The starting design is a nanobody that sits across a helix and the neighboring strands of RuvC, a crossover junction endodeoxyribonuclease from an Acidobacteriota bacterium. Everything here is computed: the complexes are models, and the binding outcomes are predictions drawn from them.

Target sequence: MLILGIDPGSAATGYGLVESRSGLLRALTHGAITPPSRLLFLDRLPYIAAAIEALLQSVAPDGAAIEDIFHSRNSRVALRLGCVRGAALLPILRAGVPVFEYPPRLVKKAVTGSGAAEKEQVRRMVRLLLGLGDVPLALDASDALAVAVCHAHALPDRRVRENALRA

Starting nanobody: QVQLVESGGGLVQPGGSLRLSCVDSRSISDTYIMNWYRQAPGKERELVAALFGIGGTNYADSVKGRFTISRDNAKNTVYLQMRDLKPEDTAVYYCNLIDIRDPSDSPWGQGTQVTVSS

Folding the sequences together gives this model.
């Protein structure tokens, strides 16, 4: 079971690929997509999409996980985040990979046991859960791995719901 | 100027083994993905195996348990060890290295032919 986690952002978009096997999790890869700072916002979108498309040339995930957008106090910020999410998701969707969205509190709870955990606590638990040891881990990559871990923990519940809906 | 050179292909009987090699002049980092693809006549190119810079691997279902991707950093070489070869493995095999941070610089080699027939 291969899960691609995505943490969208115009300055840095995190990605992480998690294998789930018999309840054990490990990271196959992770990193951050950092468009050149000289690019205007709209020109960053194809850069992000191309990087994710390149990753998908080397792997066919069984699913992708991303944090849900709940509320933004600034409508321009919300629109820009939506554009970045769209650019990141489009190559995933074109590849036929199903996408699952998770609230930030649920992601934190799945990784640390607390929906109120701080970023550094999430990062420490991601490192432990995935056996990363001393491997360098950017915060954007950690956030992407965290949502992938959240999805891995949710899979038994989703299968039960999906079977019930078929009836 | 990056050069990828594949070698090790050939004609082999079903059940046989081959080891493909791909030599790259670049130092491989954690952001590189080392890939083997194949393309059979009349078919689209498909991923066979991937090796991520942190050591993770991914295989096509059709080759799991039979093929192994590995690398030797001292030789800047990526290998594809193929065992229990079948006629459906007949294809041109291509090596490709991708840097996710600059995917436009992802050169292809010319490929090496693998033919499995009795």

Numbering runs sequentially along each chain, with no antibody scheme. The binder's Ile33, Asn35, Leu47 and Asn58 gather around the target's Ser58, on the helix. In CDR2, Phe52 and Ile54 lie on the strands near the target's Leu28 and Thr29. CDR3 follows the helix from the target's Tyr47 to Leu55. Each mutant is built on the best design so far, the parent, and compared with it.

The first edit is I54Q in CDR2, where Ile54 rests on the target's Ala27, Leu28 and Thr29. It is predicted to strengthen binding and becomes the parent. Gln54 hydrogen bonds to the target's Thr29 and His30 backbone, so this stretch of strand seems to offer polar partners that isoleucine cannot use.

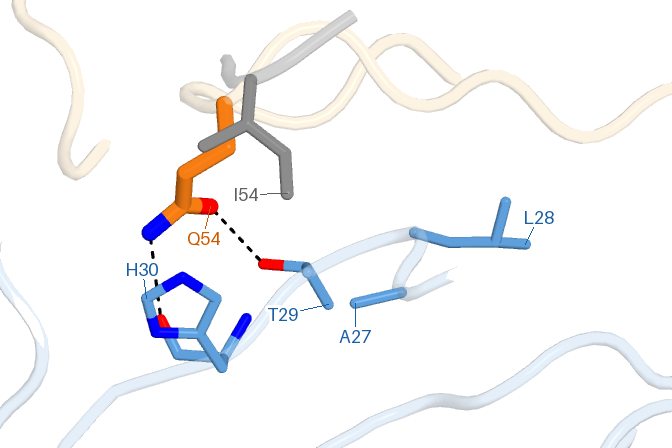
I54Q beside target Ala27 to His30, with the old side chain gray, the new one orange and target residues blue. Throughout, dashed lines are the polar contacts of just the one model drawn; the description keeps to bonds found in a majority of the models.

Next come T57P, I98F and P103L together. Thr57 grazes the target's Leu28, Ile98 lies against its Gln57, and Pro103 covers its Ala50 and Ala51. The mutant scores far below the parent and has no reliable pose. Proline could distort CDR2, or phenylalanine crowd the helix, but the effects cannot be separated.

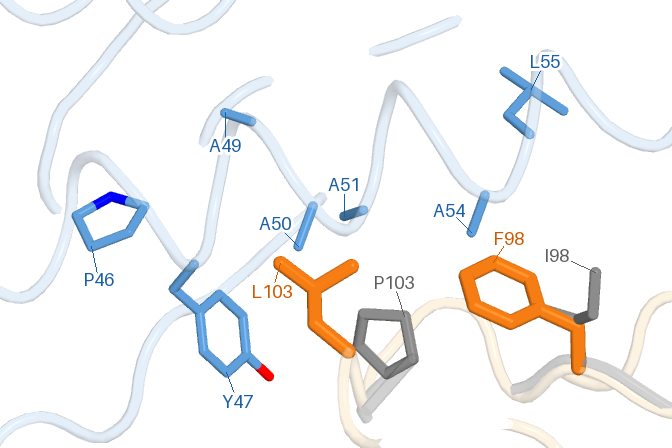
P103L and I98F laid onto the parent's pose, near target Tyr47, Ala50, Ala51 and Ala54.

N35L, F52T and Q54Y replace the hydrogen bond from Asn35 to the target's Ser58, the packing of Phe52 on its Leu17, Leu28 and Thr29, and the bonds from Gln54 to the strand. Predicted binding falls sharply, and the model cannot place the nanobody with confidence. With three contact residues changed, none can be singled out.

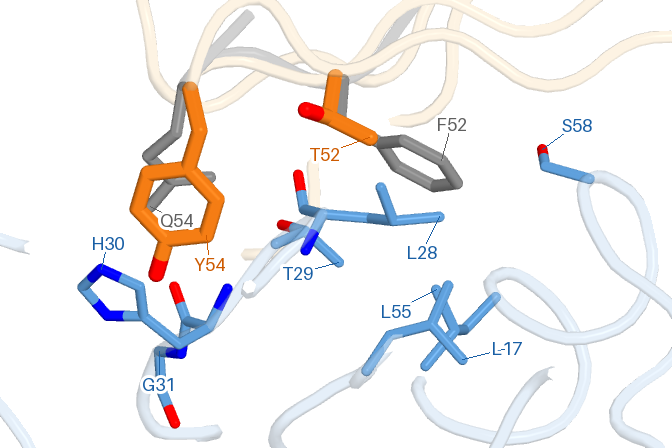
F52T and Q54Y overlaid on the parent's pose, with target Leu17, Leu28, Thr29 and His30.

F52N alone swaps the ring on the target's Leu17, Leu28 and Thr29 for a small amide. This is predicted to be strongly deleterious, and no dependable pose emerges. The two leucines probably need a large nonpolar partner.

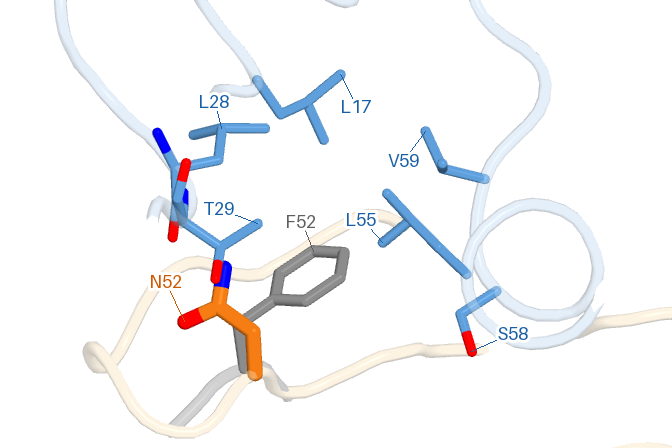
F52N laid onto the parent's pose, facing target Leu17, Leu28 and Thr29.

F52M puts a flexible hydrophobic chain on the same patch. It underperforms in silico, though less severely than asparagine. Met52 touches the target's Leu28 and Val59 but misses Leu17 and Thr29, and Gln54 loses its bond to the target's Thr29. Hydrophobicity apparently does part of the job, with the broad ring supplying the rest.

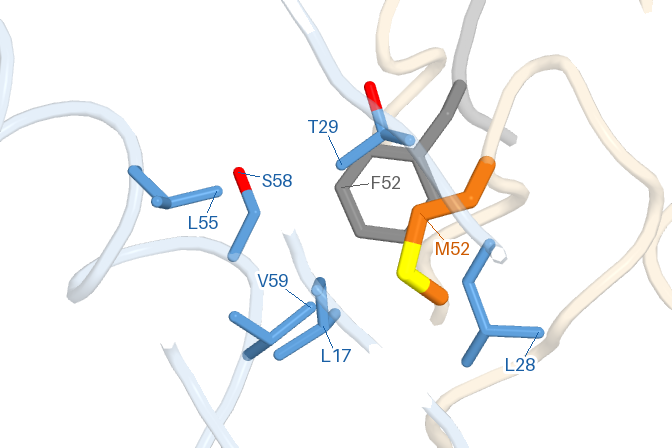
F52M among target Leu17, Leu28, Thr29 and Val59.

The next mutant combines N35D, I100V and R101W. Asn35 bonds to the target's Ser58, Ile100 nestles against its Tyr15, Ala51 and Leu55, and the Arg101 backbone bonds to its Tyr47. The combination is predicted to weaken binding greatly, leaving the pose uncertain. A charge inside the interface, a shorter hydrophobic side chain and a bulky indole are all plausible causes.

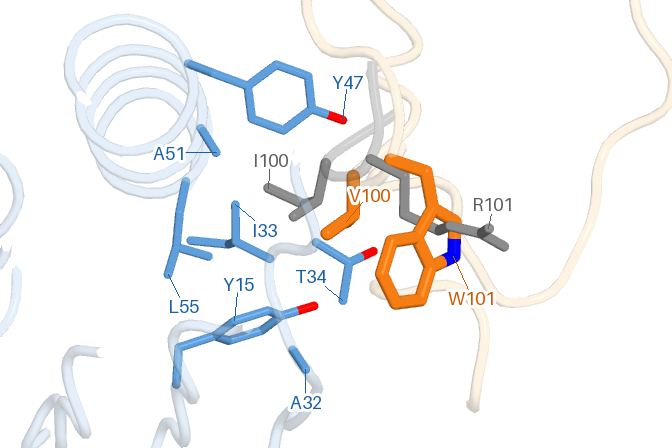
R101W and I100V superimposed on the parent's pose, near target Tyr15, Tyr47, Ala51 and Leu55.

Q54S shortens the side chain that bonds to the target's Thr29 and His30 backbone. It scores below the parent. Ser54 bonds to the target's Leu28 backbone instead, which suggests that this position needs reach as well as polarity.

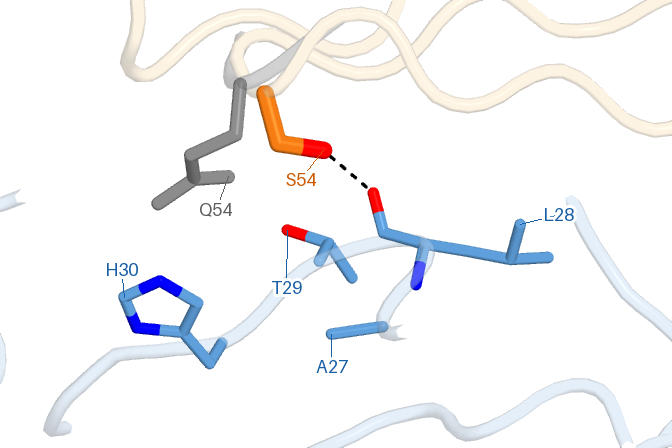
Q54S along the target strand from Ala27 to His30.

N35S trims the CDR1 residue that hydrogen bonds to the target's Ser58. In silico, it underperforms by a wide margin. Yet Ser35 keeps that bond, and the only other change is Ile98 moving from the target's Gln57 to Ala54. The contacts do not explain so large a drop; asparagine may simply fill the space better.

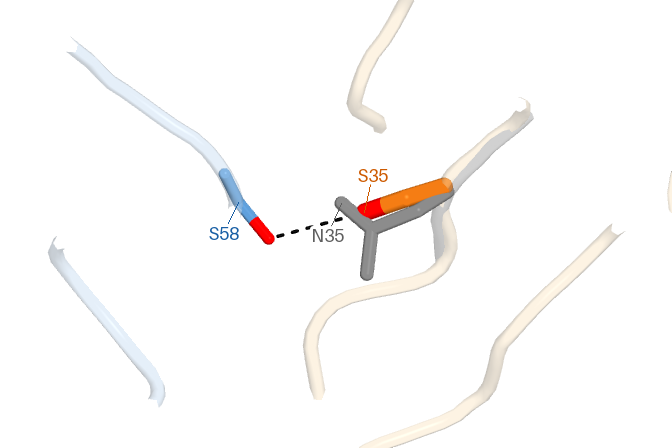
N35S opposite target Ser58.

I33N, I98V and P103L alter the binder's packing along the helix: Ile33 on the target's Leu55 and Ser58, Ile98 on Gln57, and Pro103 on Ala50 and Ala51. Together they are predicted to diminish binding. Val98 shifts to the target's Ala54 and Leu103 adds its Tyr47, while Asn33 only brushes the former partners of isoleucine. That lost packing may outweigh the gains, although it is not tested alone.

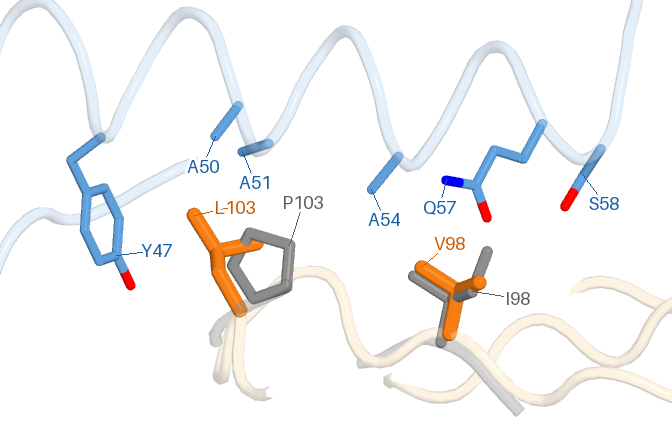
P103L and I98V against target Tyr47, Ala50, Ala51, Ala54 and Gln57.

R101Q changes a CDR3 residue whose contact is a backbone hydrogen bond to the target's Tyr47. The mutant outperforms the parent in silico and takes its place. Gln101 keeps that bond and adds bonds to the side chain and backbone of the target's Thr34. The likely benefit is that the side chain now engages the target too.

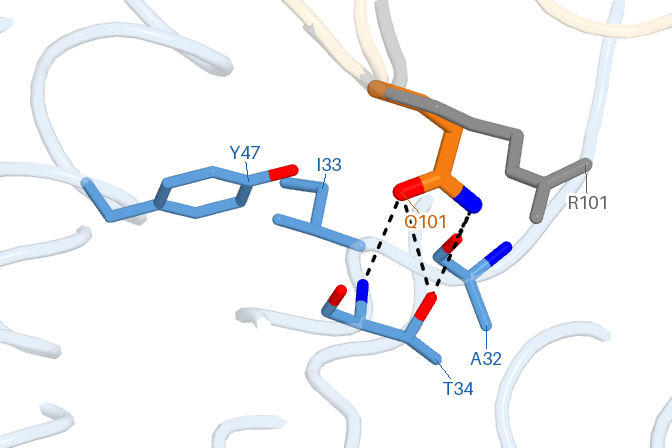
R101Q near target Ile33, Thr34 and Tyr47.

Then come D30Y, Q101S and P103R. Asp30 skims the target's Tyr15 and Thr29, Gln101 bonds to its Thr34 and Tyr47, and Pro103 sits on its Ala50 and Ala51. This mutant scores below the parent. Tyr30 stays peripheral, and Arg103 gains the target's Pro46 backbone and Tyr47. However, Ser101 no longer reaches the target's Thr34 and Gln54 lets go of Thr29, losses that may be decisive.

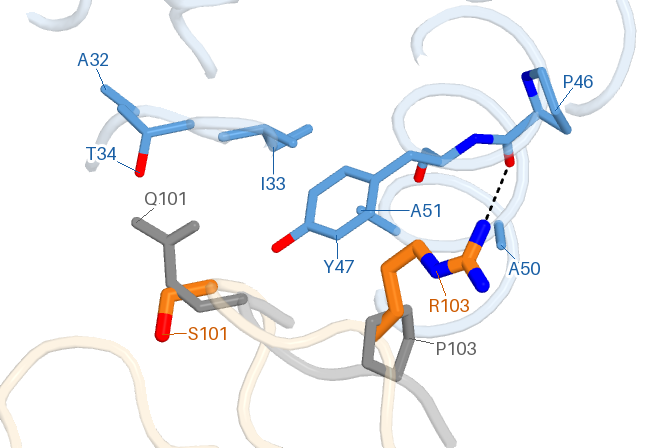
P103R and Q101S with target Thr34, Pro46, Tyr47, Ala50 and Ala51.

N58D puts a charge on the CDR2 residue that bonds to the target's Ser58 backbone. It is predicted to weaken binding. The bond disappears and Asp58 lies close to the target's Glu19, so repulsion probably adds to the cost. Aspartate also lacks the amide that lets asparagine donate a hydrogen bond.

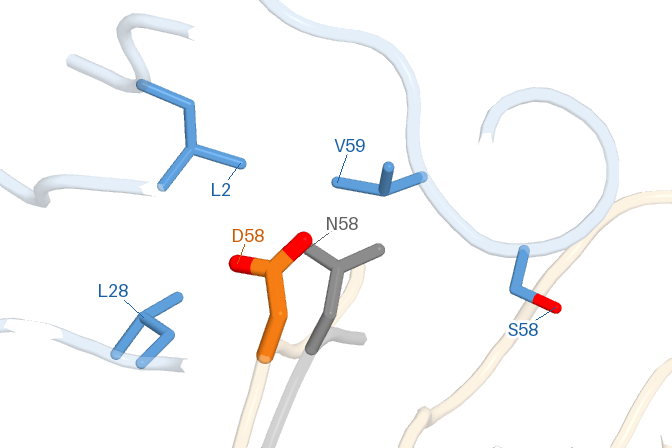
N58D near target Leu28, Ser58 and Val59.

D30M replaces the CDR1 aspartate that has only glancing contact with the target's Tyr15 and Thr29. The edit is predicted to be neutral, so the parent stays. Met30 merely grazes the target's Thr29, His30 and Pro136, as befits a position on the rim.

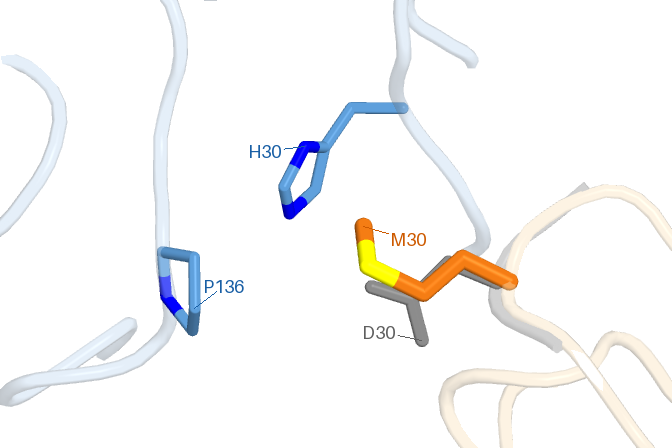
D30M with target His30 and Pro136.

I33V, Q54H and G56S arrive together. The binder's Ile33 touches the target's Leu55 and Ser58, Gln54 bonds to its Thr29 and His30, and Gly56 just meets its Leu28. The set is predicted to be deleterious. Ser56 gains bonds to the target's Ala27 and Leu28 backbone, but His54 only leans on Thr29, Val33 loses Leu55, and Phe52 loses Leu17. The new bonds seem not to cover those losses.

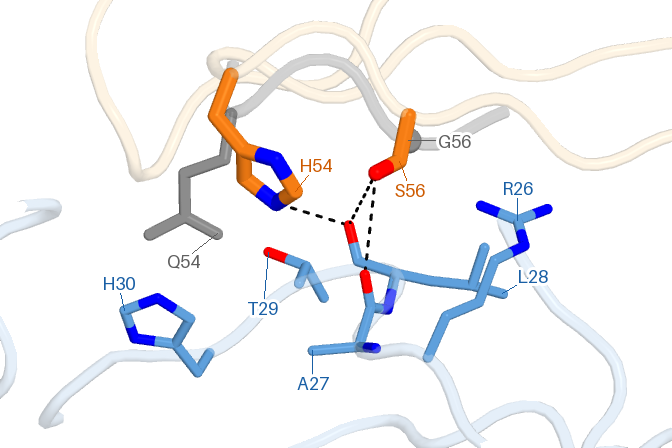
Q54H and G56S along target Arg26 to His30.

Another mutant carries M34L, Q54E and Q101M. Met34 has no stable target contact, Gln54 bonds to the target's Thr29 and His30, and Gln101 bonds to its Thr34 and Tyr47. The trio is predicted to boost binding and becomes the parent. Leu34 still makes no lasting contact, and Glu54 keeps both strand bonds while also packing on the target's Thr29. Met101 retains its backbone bond but trades the Thr34 bonds for packing on the target's Ile33 and Tyr47. That hydrophobic contact may help, though no single edit can take the credit.

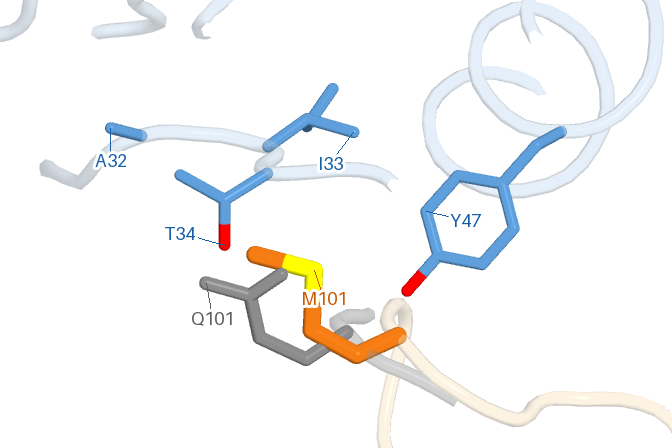
Q101M beside target Ile33, Thr34 and Tyr47.

E54I restores the original isoleucine where Glu54 bonds to the target's Thr29 and His30 backbone. It underperforms in silico. Ile54 packs on the target's Leu28 and Thr29 without either bond, again suggesting that a long polar side chain suits this strand.

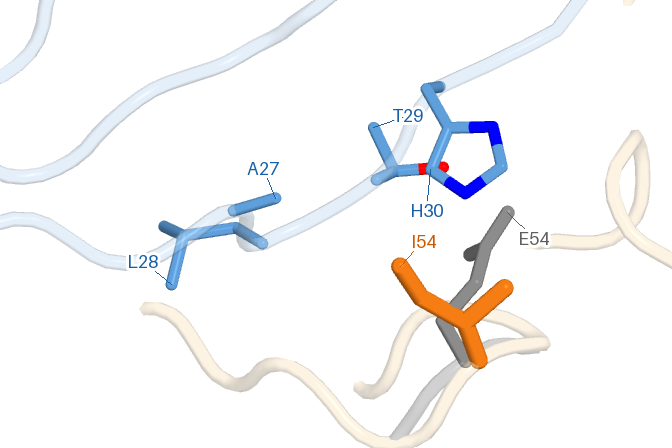
E54I next to target Leu28, Thr29 and His30.

I33T, A50N and I100M change two binder residues resting on the target's Ser58, Ile33 and Ala50, along with Ile100, which contacts its Tyr15, Ala51, Ala54 and Leu55. The mutant scores far below the parent, with no trustworthy pose. Added polarity and bulk around that serine could be responsible, as could the reshaped side chain at 100.

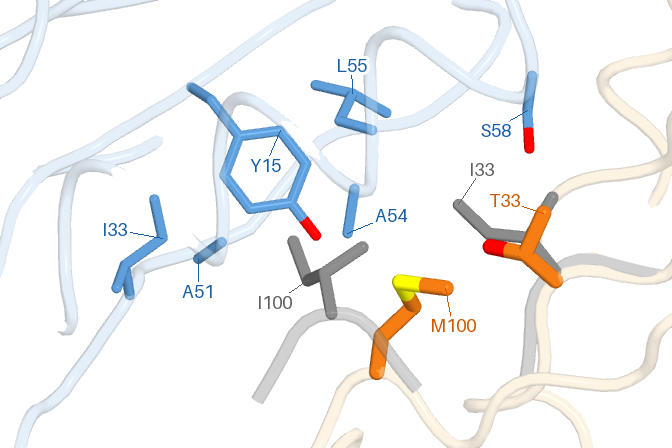
I100M and I33T laid onto the parent's pose, near target Tyr15, Ala51, Leu55 and Ser58.

I33L moves only the branch point of the side chain resting on the target's Ser58. It is predicted to diminish binding substantially. Leu33 actually touches more, adding the target's Ala54 and Leu55, while Met101 loses its packing on the target's Tyr47. The contacts hardly account for the size of the drop, but isoleucine's shape may help position the neighboring CDR3.

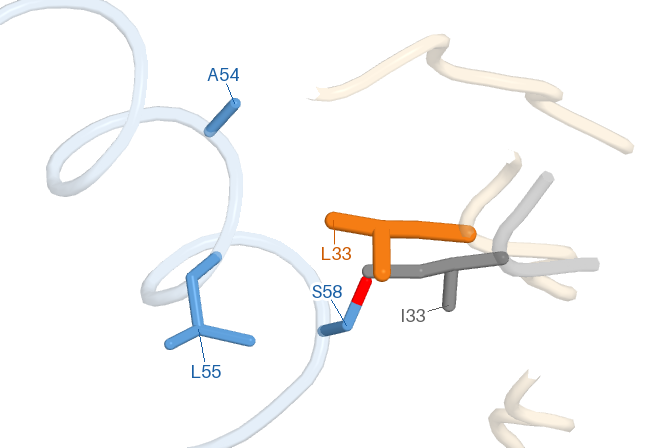
I33L against target Ala54, Leu55 and Ser58.

The best design overall carries M34L, I54E and R101M relative to the start. It scores far above the starting nanobody, and its interface is modeled with confidence.

Final nanobody: QVQLVESGGGLVQPGGSLRLSCVDSRSISDTYILNWYRQAPGKERELVAALFGEGGTNYADSVKGRFTISRDNAKNTVYLQMRDLKPEDTAVYYCNLIDIMDPSDSPWGQGTQVTVSS

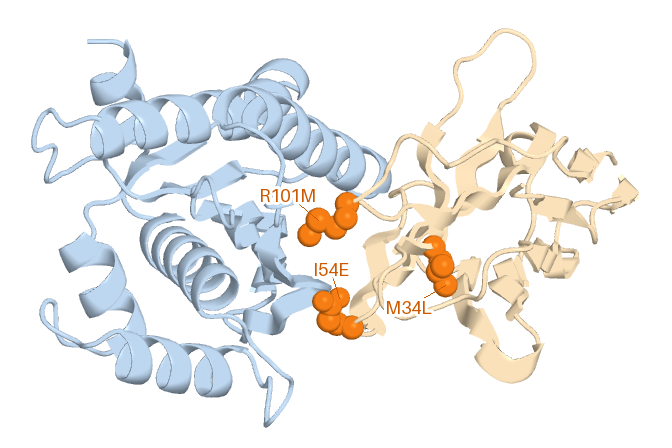
The final complex, with the target pale blue, the binder pale orange and side chains that differ from the start as orange spheres.

For this target, the predictions favor a binder that holds both the strands and the helix. On the strands, they favor phenylalanine at binder position 52 over the target's Leu17 and Leu28, and glutamine or glutamate at 54 to reach its Thr29 and His30 backbone. Around the target's Ser58, they favor keeping the binder's Ile33, Asn35 and Asn58, since even conservative swaps score lower. At 101, glutamine bonding to the target's Thr34 beats arginine, and the best design uses methionine against the target's Ile33 and Tyr47. The binder's Ala50, Ile98, Ile100 and Pro103 supply nonpolar packing along the helix, though they are only ever changed in combinations. Position 30 appears to have some freedom.

The predictions argue against a small polar residue at 52, a short or purely hydrophobic one at 54, and a negative charge at 58 near the target's Glu19. They also warn against judging an edit by its contacts alone, since a side chain can keep its hydrogen bond or touch more of the target and still score far lower.